Designing a minibinder against a DUF695 protein

Our target was a DUF695 domain-containing protein from Gammaproteobacteria. The site lay along an exposed beta strand and spread over the neighbouring sheet, loops and helices.

Here is the target: MELKEDKWSVASGEKGGARIIYRYRSSIAENVVKNDYSTMIVISWDFDGSNSNGLPYGEINDRQQLLEGQLDWLDDPEYSYLTQVVTGNGRKEWLWYVKDCGVWMEKLNESLSKQPVFPIAIDFYDEPEWETYSRFVAWAPKI

The starting binder had 67 residues: MSEIILVGEIKRSPDNPDMFDIETKLPDLPDEEILEAFKDILRVEFGEEKAILRIKYNGKTKIAEIE

Backbone model:
């Protein structure tokens, strides 16, 4: 039984004079064992943001929303947690902590199999204590 | 490292599907800058171009519309 619901927050900031938008889990259920989701997967999408203050616009934003929507079902304790989405300076990143990298990549490929190819890169990091997420949450102002 | 200028929690209002409830704590910005930041957030993160915003900060509530 969950003891506390996950909560999502947004933040807006600047980096090098350009707008950065953060969407992130600001609280996580107390029973989550982070070491069970020890691989951080970063999906990244670079785009031309030169005419939109570094933010996605029009069709680019629509396609990024489509990609995220295809993967929403993977945000489930059986597979993974999406913890942060960082957007700005011509780049969008989705940060996931996953239980089993091989299973997760198989499910990602299945989820995207009927879609046009998205211009994304996928990178993997070993983070059994969720270091990137913990550092971000400690840095972000609390409401 | 970036400088955070605004933080908030956003959810669709349970009472009105066209409205988003927003709670924020960084009110030192001009009202117009706060509105523009949430407008960008709604478009980028929620895909919403039109919405009614019910913004709560410092015990005050403000209604704004995005077209």
């Amino acid at each position: 039984m969950e003891l506390k619901e996950d909560k999502w927050s947004v933040a807006s900031g600047e980096k090098g004079g350009a707008r950065i938008i953060y969407r992130y889990r600001s609280s996580i259920a107390e029973n989550v064992v982070k070491n069970d989701y020890s691989t951080m997967i970063v999906i990244s999408w670079d785009f031309d943001g030169s005419n939109s203050n570094g933010l996605p616009y029009g069709e680019i934003n629509d396609r990024q929303q489509l990609l995220e929507g295809q993967l929403d079902w993977l945000d489930d304790p059986e597979y993974s947690y999406l913890t942060q989405v960082v957007t700005g300076n011509g780049r969008k990143e989705w940060l996931w902590y996953v239980k089993d990298c091989g299973v997760w990549m198989e499910k990602l490929n299945e989820s995207l199999s009927k879609q046009p190819v998205f211009p994304i890169a996928i990178d993997f990091y070993d983070e059994p204590e969720w270091e990137t997420y913990s550092r971000f949450v400690a840095w972000a102002p609390k409401i | 490292m970036s400088e955070i200028i605004l933080v908030g929690e956003i959810k669709r209002s349970p009472d009105n599907p066209d409205m988003f409830d927003i709670e924020t704590k960084l009110p030192d910005l001009p009202d117009e800058e706060i509105l523009e930041a949430f407008k960008d957030i709604l478009r980028v993160e929620f895909g919403e171009e039109k919405a009614i915003l019910r913004i709560k900060y410092n015990g005050k509530t403000k209604i704004a519309e995005i077209e």

The binder's first strand paired with the target's backbone at V10, S12 and E14, while its first helix lay across target R19, I21 and R23. Every structure and binding outcome here was predicted by computer, and none was measured. Each variant was built on the best design so far, the parent sequence.

With I5V/R43I, binding was expected to stay about the same. Valine kept the backbone hydrogen bond to target S12. Isoleucine gave up arginine's hydrogen bond to the backbone of target P56 but rested against Y57, apparently an even trade. The parent sequence stayed, as it did after every tie or loss.

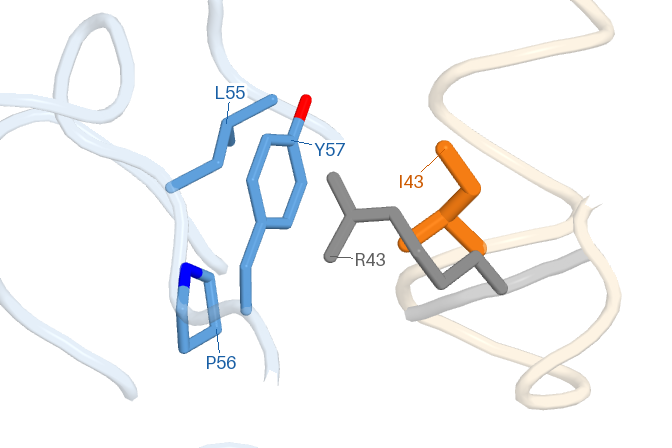
R43I beside target L55, P56 and Y57, with the old side chain gray, the new one orange and the target blue. The close-ups each come from a single predicted structure, whose polar contacts are dashed; some don't hold up in repeat predictions, and the text doesn't count them.

I10Q/V44A/E45K was expected to be a far weaker binder, and it could not be placed reliably. In the parent, I10 had touched target V10, V44 had nestled among target I21, P56 and T87, and E45 had paired with target R23. Losing nonpolar contact and bringing lysine near arginine could both have hurt.

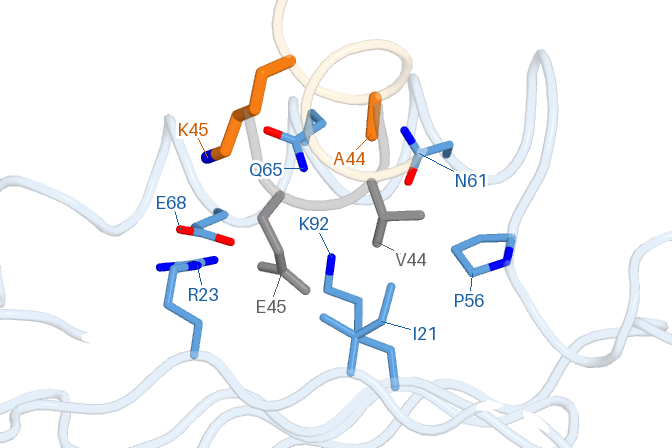
E45K and V44A overlaid on the parent's pose, near target I21, R23 and P56.

E23A/A37K made little difference to predicted binding. Binder position 23 only grazed target I143, before and after. The new lysine sat near the like charge of target R19, a cost perhaps offset by hydrogen bonds gained elsewhere, to target Y57 and K92.

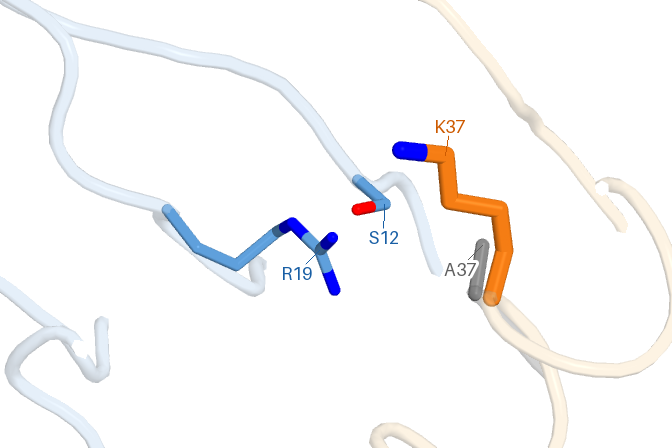
A37K with target S12 and R19.

A much weaker binder was expected from L6H/D40F/V44N. Histidine lost the backbone pairing with target S12, phenylalanine lost the salt bridge to target R19, and asparagine kept a backbone bond to target Q65 without valine's nonpolar contacts. The whole pose shifted, and no single replacement could be blamed.

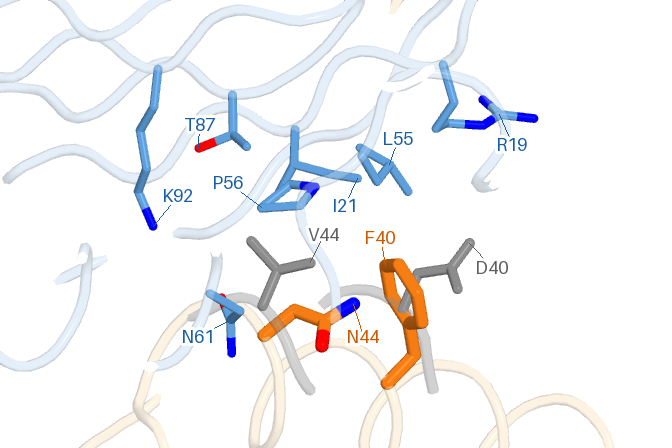
V44N and D40F with target R19, I21, L55 and P56.

The variant L6K/V7A/I10K was expected to bind far more weakly, and no dependable pose emerged. All three positions lay in the pairing strand, where they had met target S12, A11 and V10 respectively. Putting charges in place of nonpolar side chains may have unsettled that strand.

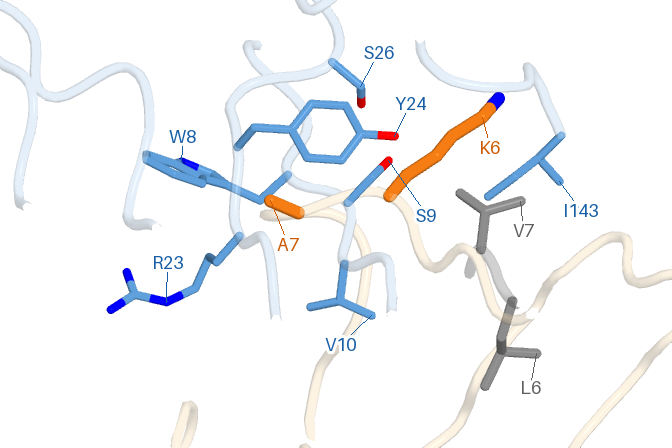
L6K and V7A overlaid on the parent's pose, near target S9, V10 and I143.

M1F was expected to be neither stronger nor weaker. Methionine at the binder's tip had leaned on target W139, and phenylalanine reached R135 and F136 as well. Extra contact may have been worth little at a chain end, which is often mobile.

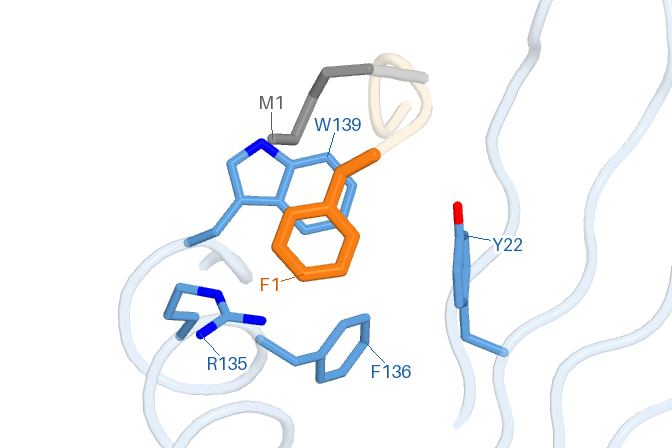
M1F with target R135, F136 and W139.

For E3I/E9K, predicted binding was essentially unchanged. Binder position 3 still bonded to target E14 through its backbone, and position 9 still touched target I143. Neither contact seemed to need glutamate's charge.

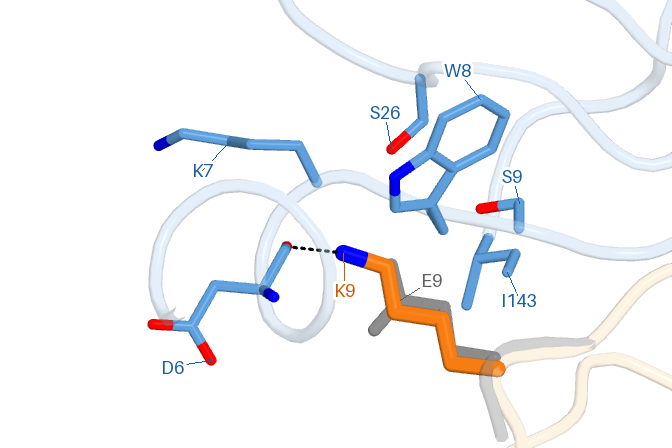
E9K with target K7, S9 and I143.

S2T/I4L/E23D was expected to be a comparable binder. Threonine lost serine's hydrogen bond to target Y22 but lay against that residue, while leucine kept the contacts with target Y22, W139 and P141, as one might expect of a similar hydrophobic side chain. Binder position 23 remained peripheral.

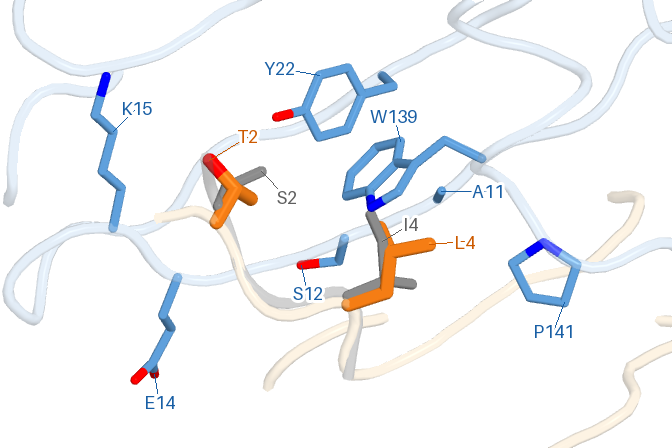
I4L and S2T with target Y22, W139 and P141.

F46Y was expected to be a stronger binder, and it became the parent sequence. Phenylalanine at this helix position had made no steady contact. Tyrosine brushed target V10, R23 and Q65, and binder L6 settled against target S12. The hydroxyl may have suited these partly polar surroundings, though such light contacts did not fully explain the gain.

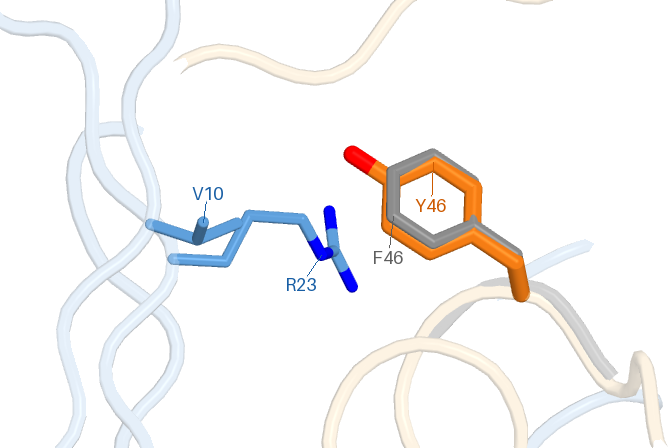
F46Y with target V10 and R23.

On that new parent, M1K/I10A/K25R gave weaker predicted binding. Binder position 1 hardly engaged either way. Alanine lost most of isoleucine's contact with target V10, and arginine lost lysine's hydrogen bond to the backbone of target K142. Either loss could have mattered.

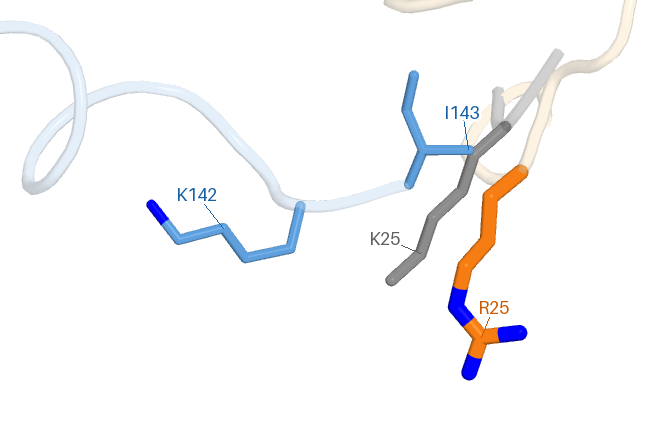
K25R with target K142 and I143.

S2A left the expected strength about where it was. Alanine in this binder loop could not hydrogen-bond to target Y22, but it fitted against G13, E14, K15 and I20, suggesting that the hydroxyl was dispensable.

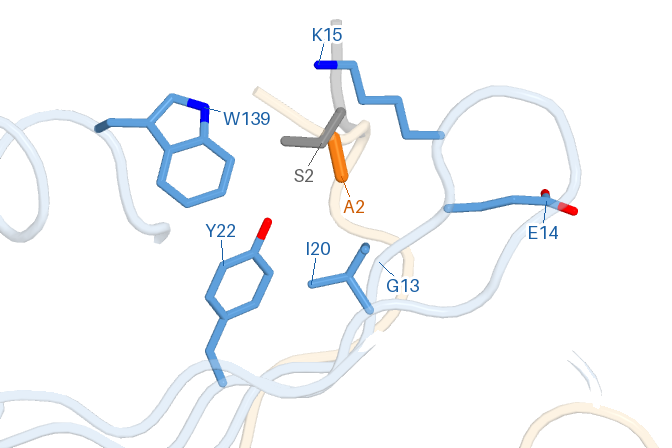
S2A with target G13, E14, K15 and Y22.

With V7E, a weaker binder was expected. The strand's valine had sat among target A11, P141 and I143. Glutamate kept A11 and found a hydrogen bond to target Y24, but left P141 and I143, and neighbouring contacts rearranged. A charge probably suited this nonpolar patch poorly.

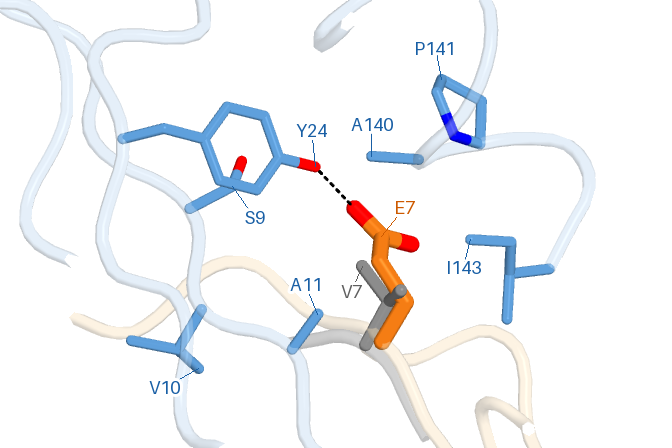
V7E with target A11, Y24, P141 and I143.

G8W/E45D was expected to bind more weakly. Tryptophan preserved the backbone pairing with target V10 and added contact there. In the helix, aspartate held the salt bridge to target R23 but lost I21, T87 and K92. Its shorter reach might have been the cost, as might tryptophan's bulk.

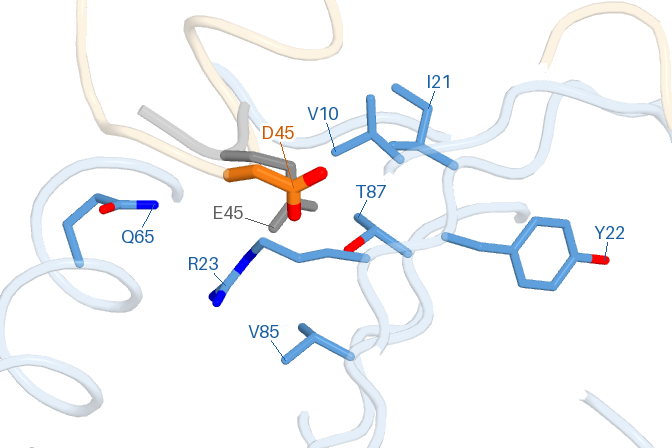
E45D with target I21, R23 and T87.

For S2K/V7E/E45Q, the expectation was a far weaker binder. Lysine lost the hydrogen bond to target Y22, and glutamate again sat beside target A11, where it had been unfavorable alone. Glutamine exchanged salt bridges for hydrogen bonds to the backbone of target I21 and V85. The shares of the damage could not be separated.

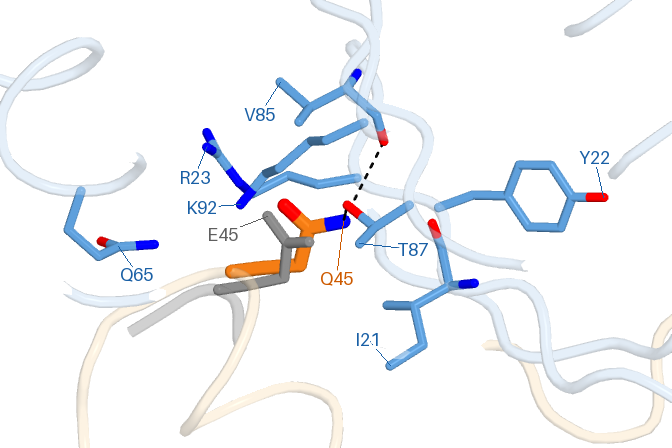
E45Q with target I21, R23, V85 and T87.

E45A was expected to bind about as well as its parent. Alanine still touched target R23 but gave up the salt bridges to R23 and K92 and the hydrogen bond to T87. It also removed a negative charge near target E68, while binder R43 gained contact with target Y57. Those salt bridges were apparently worth little on balance.

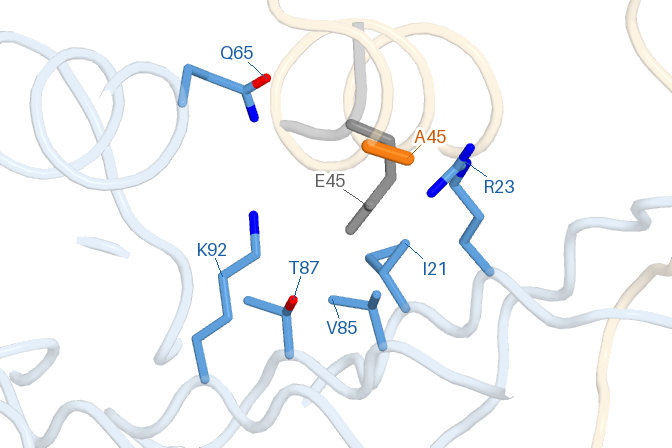
E45A with target R23, T87 and K92.

From S2A/E3K/D40E, a stronger binder was expected, and all three replacements were carried forward. Alanine, neutral when tried alone, made only light contact. Lysine kept the backbone bond to target E14 and may have complemented its charge. The longer glutamate held target R19 and L55 while also reaching I21. Either of the latter replacements could have helped.

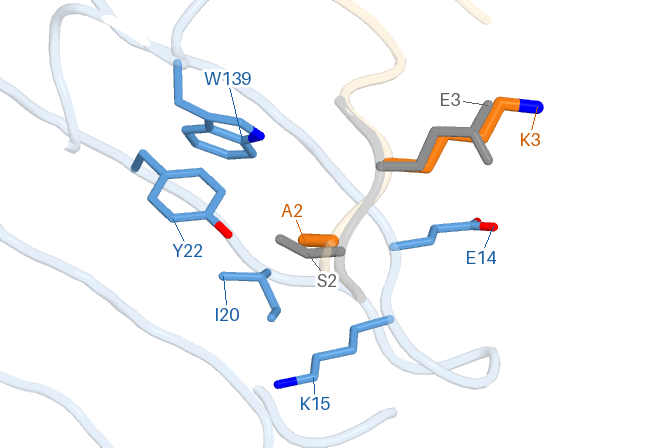
S2A and E3K with target E14, K15 and Y22.

I5L/V7A/A37L was expected to bind more strongly and became the parent sequence. Binder L5 kept its backbone pairing and lay along target G13 and E14, A7 fitted against target A11 and P141, and L37 skimmed target S12 and R19. Further along, binder I10 gained a backbone bond with target W8. That longer pairing may explain the gain, which belonged to the set as a whole.

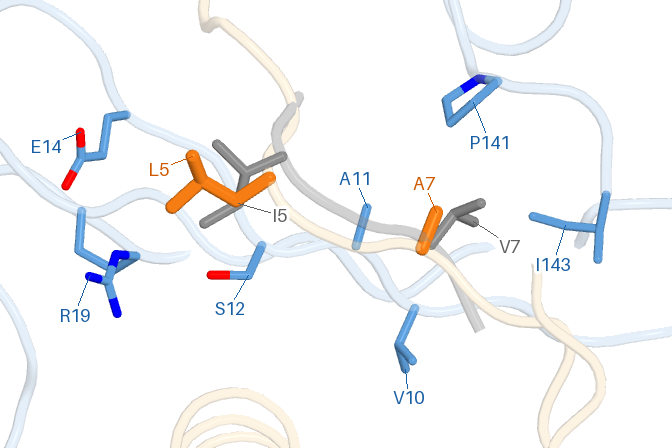
V7A and I5L with target A11, S12, E14 and P141.

With R43Y/E45Q, the design was expected to be a stronger binder, and both replacements were kept. Tyrosine lay against target Y57 and N61 and bonded to the backbone of G58, where arginine had bonded to P56 and Y57. Glutamine traded the salt bridge with target R23 for hydrogen bonds to it and to the backbone of I21 and V85. An amide can donate as well as accept, which may have suited this spot, so its earlier poor showing probably reflected the accompanying replacements.

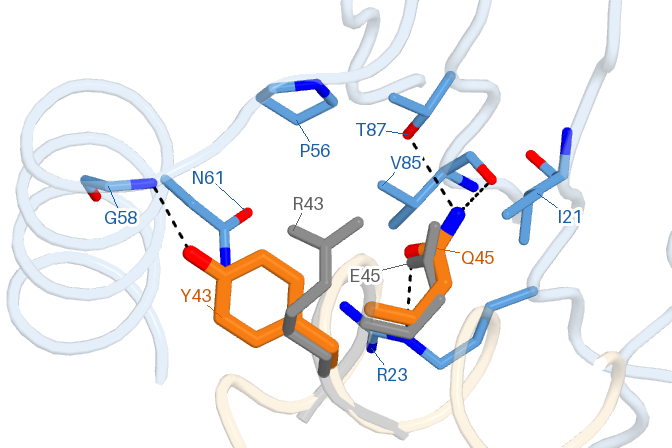
E45Q and R43Y with target I21, R23, G58, N61 and V85.

M1W/E40W/V44Q was expected to be a much weaker binder, with no trustworthy placement. In the parent, M1 had touched target W139, E40 had paired with target R19, and V44 had sat among target I21, L55, P56 and T87. Removing the salt bridge and crowding that hollow with a polar side chain were plausible causes.

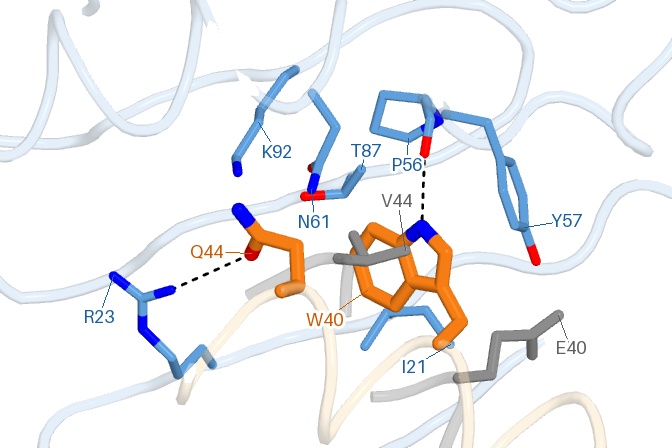
V44Q and E40W with target I21, P56 and T87.

The best design overall carried S2A/E3K/I5L/V7A/A37L/D40E/R43Y/E45Q/F46Y. It was expected to be a far stronger binder than the start, and its interface was predicted with confidence.

Here is its sequence: MAKILLAGEIKRSPDNPDMFDIETKLPDLPDEEILELFKEILYVQYGEEKAILRIKYNGKTKIAEIE

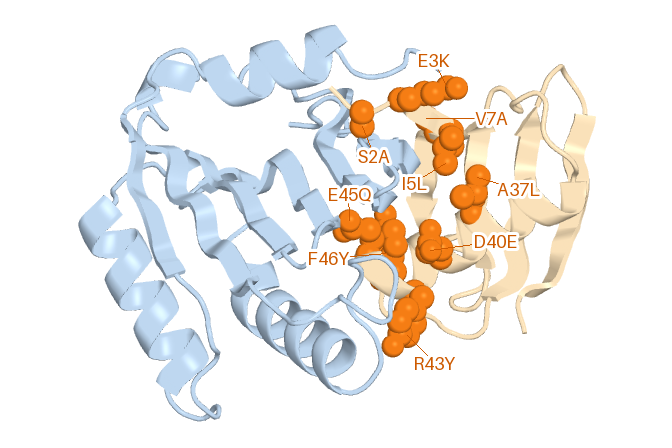
The final complex, with the target pale blue, the binder pale orange and the changed side chains as orange spheres.

So what did this target want? The predictions favored a binder strand, positions 3 to 10, paired with the target's backbone from E14 to W8. They favored nonpolar side chains along it: isoleucine or leucine at 4 against target W139 and P141, a small one at 7 beside target A11, and isoleucine at 10 over target V10. The first three positions were more tolerant.

On the binder's helix, they favored an acid at 40 facing target R19, isoleucine at 41 and valine at 44 against target I21, tyrosines at 43 and 46, and glutamine at 45 reaching the target's backbone. Of the gains, only F46Y was isolated. The predictions argued against glutamate at 7 and, on the evidence of combined replacements, against large aromatics at 40, alanine or polar residues at 10 and 44, and giving up leucine at 6.